# A nanobody against a molybdopterin synthase sulfur carrier subunit

The starting design is a 120-residue nanobody that lies against the molybdopterin synthase sulfur carrier subunit from Planctomycetota, using both its CDR loops and its framework. All structures and binding outcomes here are computational predictions from a model, not experimental measurements.

Target sequence: MIRVEFYGIARARAGVAQVDIEAATLGAAVNLLGQKFPDLASECFQGQQLRSGYLANINGQQFTTDASHQLLDGDNLLILSADAGG

Starting nanobody: QVQLQESGGGLVQAGGSLRLSCAASGRTDSLNMMAWFRQTPGKEREFVAAIRLRSGETLYADSVKGRLTISRGNAKNTVSLQMNVLKPDDTAVYYCAAVTNIHGEVPAYWGQGTQVTVSS

Backbone model:
Amino acid sequence: MIRVEFYGIARARAGVAQVDIEAATLGAAVNLLGQKFPDLASECFQGQQLRSGYLANINGQQFTTDASHQLLDGDNLLILSADAGG
Amino acid sequence: QVQLQESGGGLVQAGGSLRLSCAASGRTDSLNMMAWFRQTPGKEREFVAAIRLRSGETLYADSVKGRLTISRGNAKNTVSLQMNVLKPDDTAVYYCAAVTNIHGEVPAYWGQGTQVTVSS
Repeated sequence: MIRVEFYGIARARAGVAQVDIEAATLGAAVNLLGQKFPDLASECFQGQQLRSGYLANINGQQFTTDASHQLLDGDNLLILSADAGG
Repeated sequence: QVQLQESGGGLVQAGGSLRLSCAASGRTDSLNMMAWFRQTPGKEREFVAAIRLRSGETLYADSVKGRLTISRGNAKNTVSLQMNVLKPDDTAVYYCAAVTNIHGEVPAYWGQGTQVTVSS
């Protein structure tokens, strides 16, 4: 079980502050979250990728946008807004 | 290649205030976001606040919203965390983080932390 927390625009589009999911990678998590929350998908996701301007943080340690990044049972996944571009 | 130096931690009574500061040095031209996380022994590092350096837009954890304020400092590549109405549960080591580009790899840099202790 992965605890997902949403911040900024992602929280507004998801309509909840957090949700628990089962996913083995960031891309799988993004896909599942997009199915659960269509408005989140349209604004913040592109397929299994985060759109430009968003990034993930895992366990308060690693920042990533890599869809293949592994997730382990008990991980806390934050979806954050960042400045676009770069 | 980016160094972060936190300052401003200390001991304060419940209900009190502290102001933390974090200064980034080195290759700072591509900094995208600076953030504060905190950690108590035996727990994972917890998100506190972030600021997007270009836009100035801020993000806050629910537990601190309205009490803690992140802002850009007077000096370039400096952020502050104004901490008001502090509670014993706010006791932690506070870490500053900086994130550079956000496509492909996402390099992140961390300071060594500054201790905040809130006595009841």

Numbering runs sequentially along each chain, with no antibody scheme.

CDR1 and CDR2 gather around the target's Ser81, Ala82 and Asp83, near its C-terminus. Binder Val99, Val106 and Ala108 of CDR3, with framework Phe37 and Trp110, surround target Phe63. Binder Phe47 covers target Tyr7, Leu78 and Leu80, and binder Asp62 forms a salt bridge with target Arg11. Each mutant carries one edit to the running best, initially this design.

## CDR2 and the target's C-terminal stretch

L53T changes a leucine whose backbone hydrogen-bonds to target Asp83. By the model, the mutant is about as likely to bind as the start, which remains the running best. Threonine keeps the bond, as expected for a contact made by the main chain.

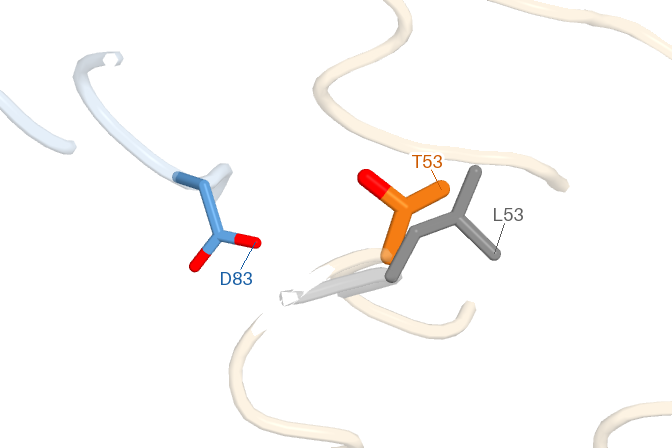
L53T beside target Asp83, with the old side chain in gray, the new one in orange and the target in blue. Each close-up shows one of several predicted models, with close polar atoms joined by dashes; a bond that most other predictions lack is treated as absent in the text.

R52F replaces an arginine that lies along target Ser81, Ala82 and Asp83 and hydrogen-bonds to the Ala82 backbone. The predicted chance of binding hardly moves, and the edit is set aside. The pose shifts, and phenylalanine touches only Ser81 and Ala82. Arginine's charge and hydrogen bond appear replaceable.

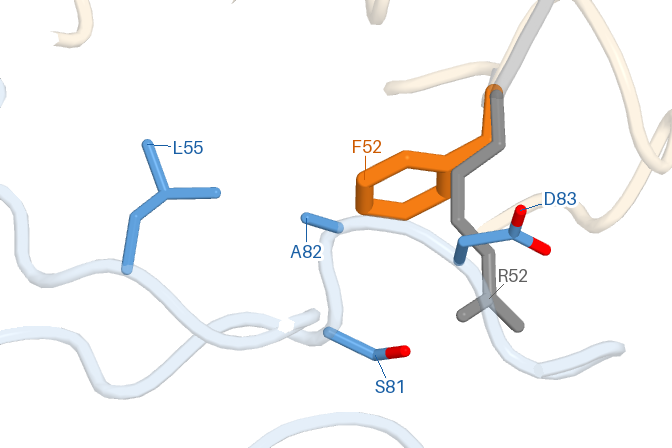
R52F with target Leu55, Ser81, Ala82 and Asp83.

R52K puts lysine in place of that same arginine. The model finds this mutant more likely to bind, and it becomes the running best. Lysine rests against all three target residues without the bond to Ala82. A slimmer side chain may settle more easily here than a broad guanidinium group.

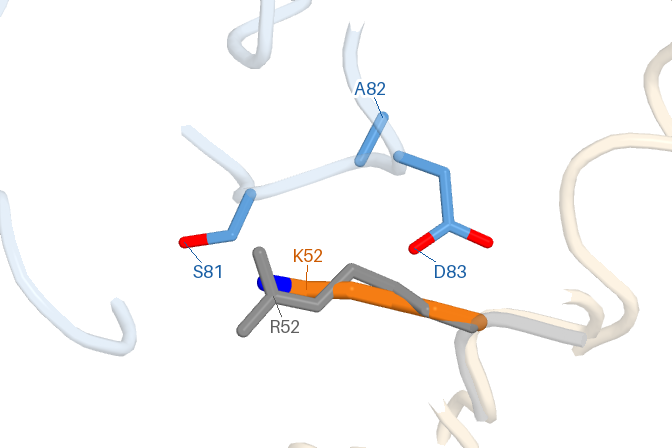
R52K with target Ser81, Ala82 and Asp83.

## The loops around Ala82 and Asp83

S30D alters a CDR1 serine with no steady hold on the target. Binding becomes far less likely in the model, so serine stays. Aspartate makes no steady contact either, but binder Leu53 and Arg54 lose their backbone bonds to target Asp83. The new charge may disturb the neighboring loops, an indirect effect.

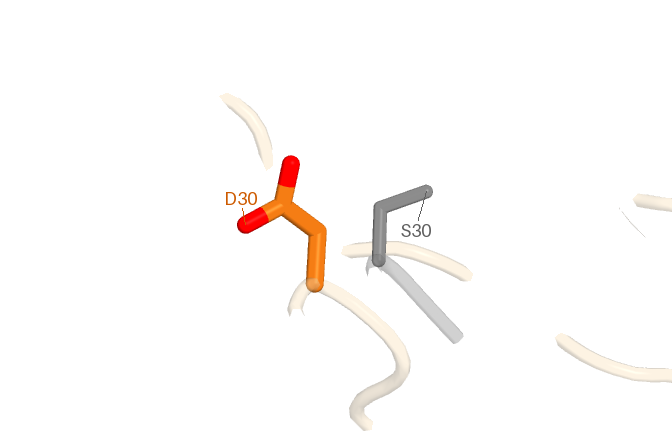
S30D, with no target residue near enough to draw.

N101Y enlarges a CDR3 asparagine that only grazes target Gly86. The mutant is less likely to bind, by the model, and is dropped. Tyrosine reaches target Ser52 and Gly53, hydrogen-bonding to the latter's backbone. However, binder Leu53 releases Asp83 and Ile102 leaves Ala82, so the new contacts may cost more than they supply.

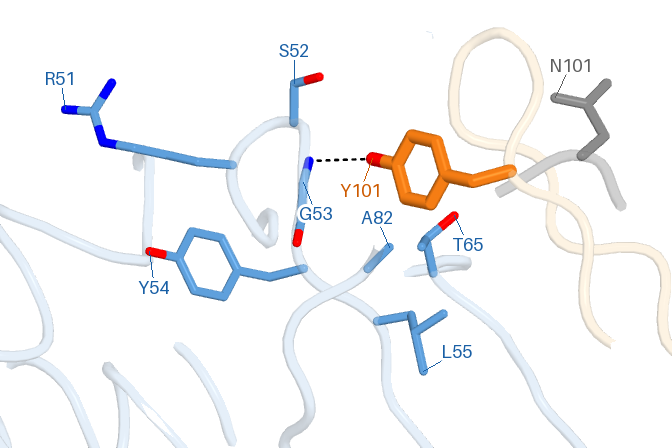
N101Y with target residues including Ser52, Gly53 and Ala82.

K52H swaps the lysine lying along target Ser81 to Asp83 for histidine. The model rates binding less likely, and lysine is retained. Histidine hydrogen-bonds to all three residues, while binder Ser55 loses its backbone bond to Asp83. Extra polar bonds do not seem to be what position 52 needs.

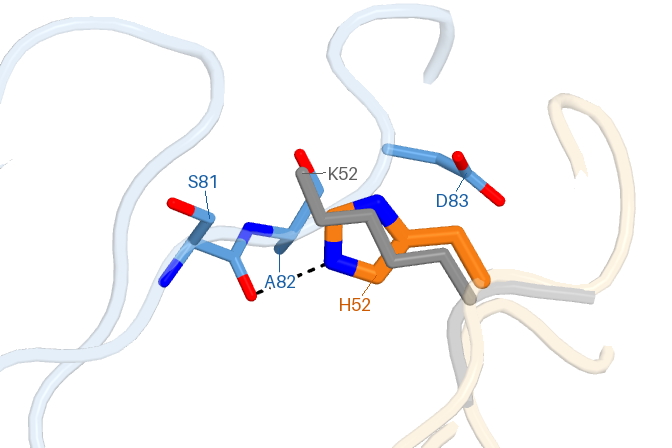
K52H with target Ser81, Ala82 and Asp83.

N32Y replaces a CDR1 asparagine that sits against target Asp83 and hydrogen-bonds to its backbone. The modelled likelihood of binding falls sharply, and the edit is discarded. Tyrosine leans on Ala82 instead, and the backbone bonds from binder Leu53 and Arg54 to Asp83 vanish. The small amide probably helps position Asp83 for CDR2.

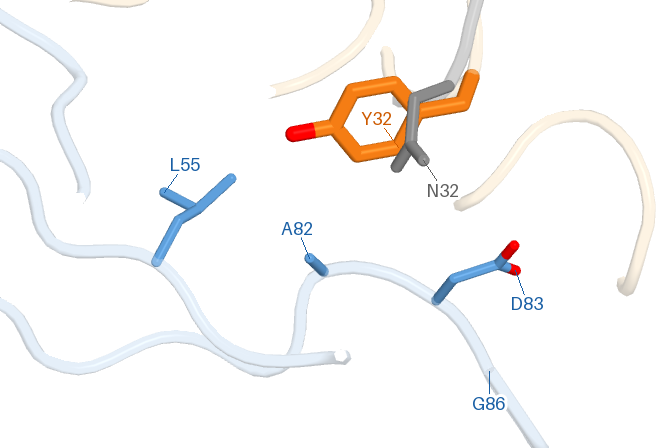
N32Y with target Leu55, Ala82, Asp83 and Gly86.

S55G removes the side chain of a serine that bonds to target Asp83 through both hydroxyl and backbone. This mutant is predicted to be less likely to bind and is not kept. Glycine has no steady contact, and binder Leu53 also loses its bond. Losing the hydroxyl and adding flexibility plausibly loosens the loop around the carboxylate.

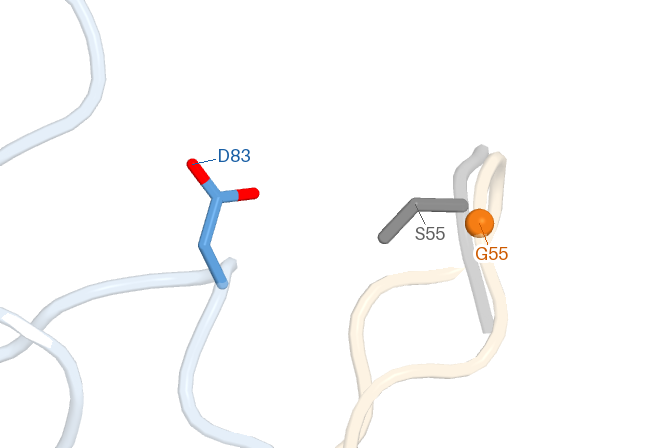
S55G beside target Asp83.

## CDR3 and the rim of the Asp83 site

E105F changes a CDR3 glutamate that makes no lasting target contact. By the model, binding is much less likely, and glutamate remains. Phenylalanine finds no steady partner, while binder Ile102 leaves target Ala82 and Gly86, and Gly104 loses its backbone-to-backbone bond with target Thr65. The loop seems to be displaced, though the contacts do not show why.

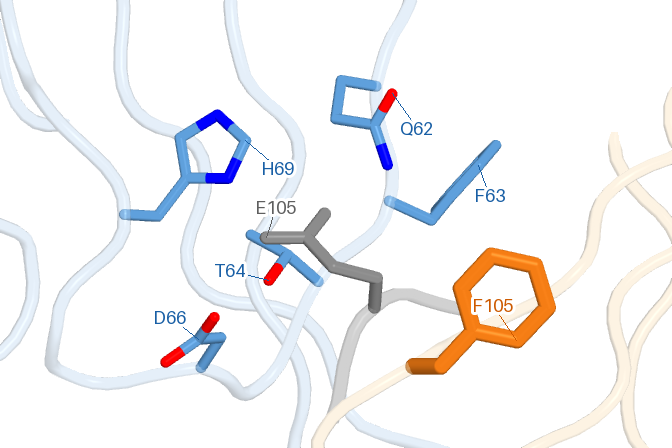
E105F near target Gln62, Phe63, Thr64, Asp66 and His69.

N32H offers a polar ring in place of the asparagine bonded to the target's Asp83 backbone. The model judges the mutant far less likely to bind, so it is dropped. Histidine only brushes Asp83, and binder Leu53 loses its bond there. Being able to hydrogen-bond is apparently insufficient without the right geometry.

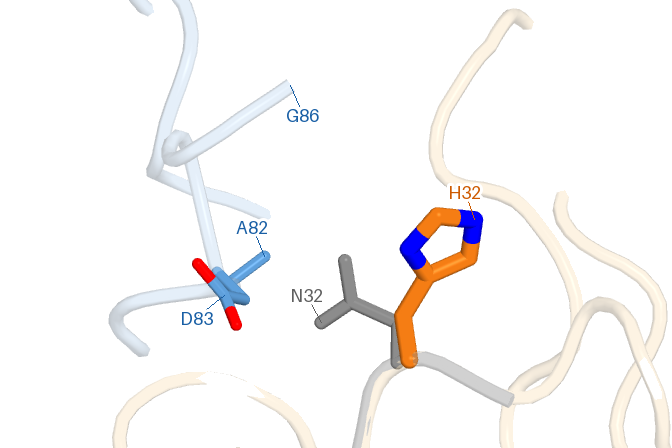
N32H with target Ala82, Asp83 and Gly86.

L53R puts a positive charge on the residue whose backbone binds target Asp83. Binding is predicted to be about as likely as before, and leucine stays. Arginine keeps the backbone bond but forms no salt bridge. As with threonine, the side chain seems to matter little.

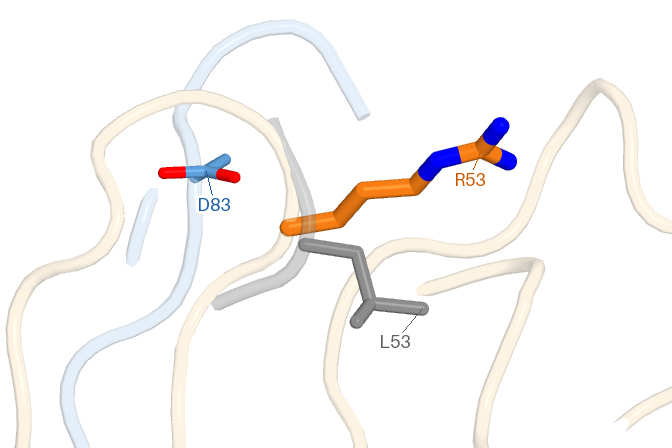
L53R beside target Asp83.

I102T shortens an isoleucine that rests on target Ala82 and Gly86. The mutant is less likely to bind, according to the model, and is set aside. Threonine holds no steady contact, and binder Leu53 and Arg54 loosen their grip on Asp83. Isoleucine's larger, nonpolar side chain probably steadies the target's tail.

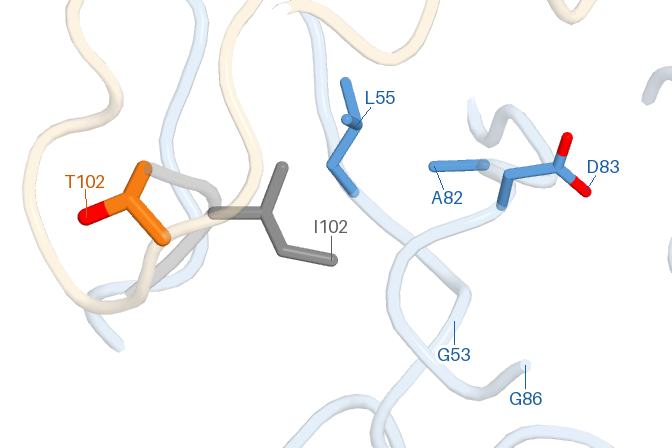
I102T with target Gly53, Leu55, Ala82, Asp83 and Gly86.

E105H returns to the glutamate with no steady target partner. The model sees essentially no change in the chance of binding, and the running best stands. Histidine also stays clear of the target, but the bond from binder Gly104 to target Thr65 survives. Loss of negative charge alone is therefore unlikely to explain the phenylalanine result.

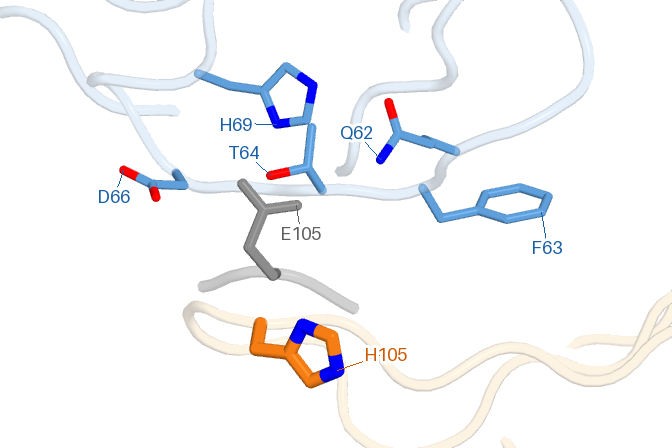
E105H near target Gln62, Phe63, Thr64, Asp66 and His69.

## The Phe63 face and the neighboring tail

A108Y enlarges an alanine that touches target Phe63. The mutant is more likely to bind, by the model, and becomes the running best, carrying R52K + A108Y. Tyrosine covers both Gln62 and Phe63. Binder Trp110 gains a hydrogen bond to the target's Gln61 backbone, and Val106 reaches Thr65, although Gly104 gives up its bonds to that threonine. The ring probably fills space that alanine leaves open.

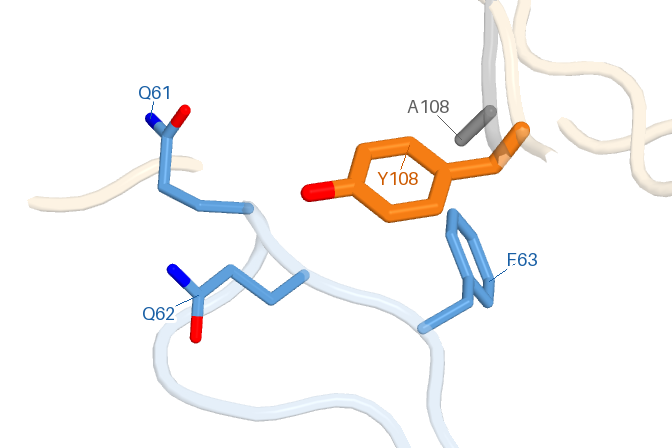
A108Y with target Gln61, Gln62 and Phe63.

N32Q lengthens the asparagine bonded to the target's Asp83 backbone by one methylene. Predicted binding becomes less likely, and asparagine is kept. Glutamine merely skims Asp83 and Ala84, without the bond. The setback is smaller than with either ring, but even the same amide appears to need asparagine's shorter reach.

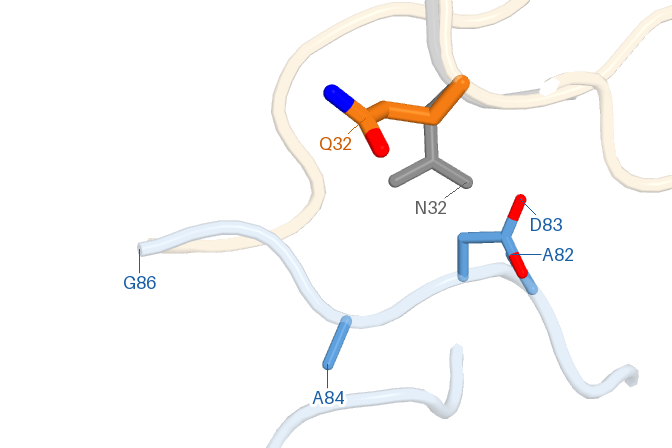
N32Q with target Ala82, Asp83, Ala84 and Gly86.

G104F adds a ring to a glycine that now only grazes target Thr65. The model leaves the likelihood of binding about level, and the edit is not carried forward. Phenylalanine scarcely meets Thr65 either, though binder Val99 and Ile102 gain contact with target Leu55. Bulk with little to rest against seems to add little.

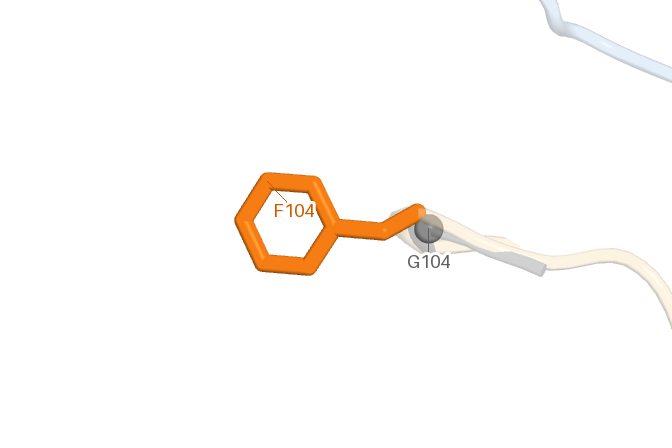
G104F, with no target residue within drawing range.

Y108T trims the tyrosine covering target Gln62 and Phe63. This mutant is less likely to bind in the model, so tyrosine stays. Threonine touches only Phe63, while binder Ala97 loses Phe63 and Val106 loses target Thr65. Together with alanine, this suggests that small side chains leave the site underfilled.

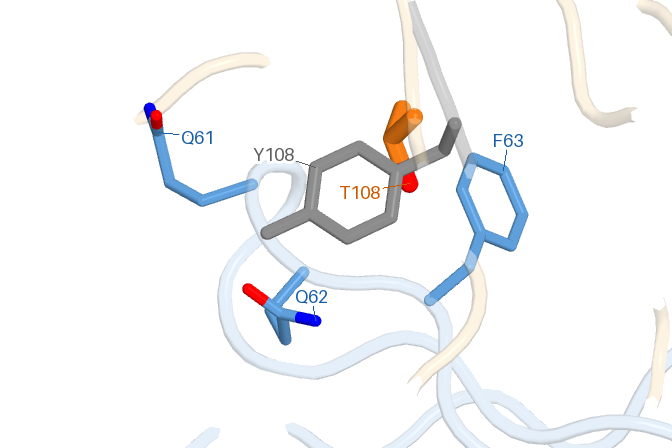
Y108T with target Gln61, Gln62 and Phe63.

K52L exchanges the lysine along target Ser81, Ala82 and Asp83 for an uncharged, branched side chain. By the model, the mutant is more likely to bind, and it takes over as the running best. Leucine sits on Ser81 and Ala82, and binder Met33 and Val99 now reach target Leu55. Across arginine, phenylalanine, lysine, histidine and leucine, the likeliest reading is that this position favors aliphatic packing without a broad, flat group, and needs no charge.

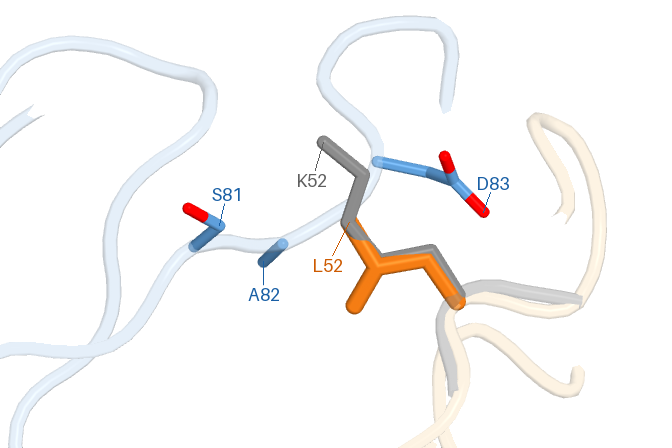
K52L with target Ser81, Ala82 and Asp83.

## The whole interface

The best design overall differs from the start by R52L + A108Y. The model finds it far more likely to bind than the starting nanobody and is confident in its interface.

Final nanobody: QVQLQESGGGLVQAGGSLRLSCAASGRTDSLNMMAWFRQTPGKEREFVAAILLRSGETLYADSVKGRLTISRGNAKNTVSLQMNVLKPDDTAVYYCAAVTNIHGEVPYYWGQGTQVTVSS

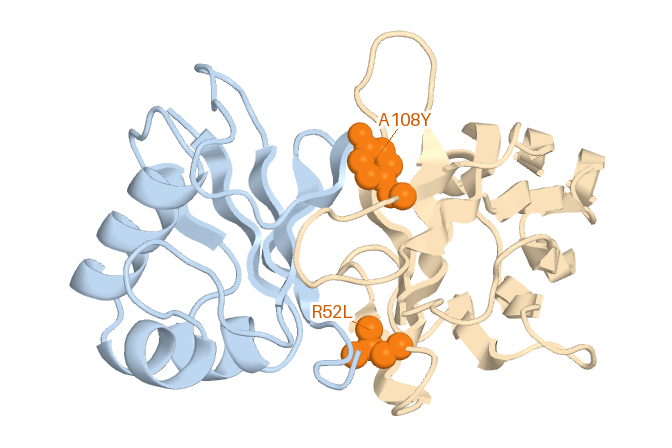
The final complex, with the target in pale blue, the binder in pale orange and the side chains that differ from the start as orange spheres.

At target Asp83, the predictions favor a precise polar cradle: binder Asn32 bonding to its backbone, with the Ser55 hydroxyl and the main chain of residues 53 to 55 completing the hold. The side chain at 53 can vary. Beside this cradle, target Ser81 and Ala82 suit aliphatic packing, with leucine at binder position 52 and isoleucine at 102.

Around target Phe63, they favor broad cover, with tyrosine at binder position 108 extending to Gln62 alongside Phe37, Val99, Val106 and Trp110. Binder Phe47 on the target's Tyr7, Leu78 and Leu80, and the salt bridge from binder Asp62 to target Arg11, are present in both the starting and final designs, though no edit tests them.

The predictions argue against longer or ring-shaped side chains at binder position 32, histidine at 52, glycine at 55, and threonine at 102 or 108. They also disfavor Asp30, Tyr101 and Phe105, all at positions with little or no target contact to begin with. Above all, they favor added packing that leaves the hydrogen bonds around target Asp83 intact.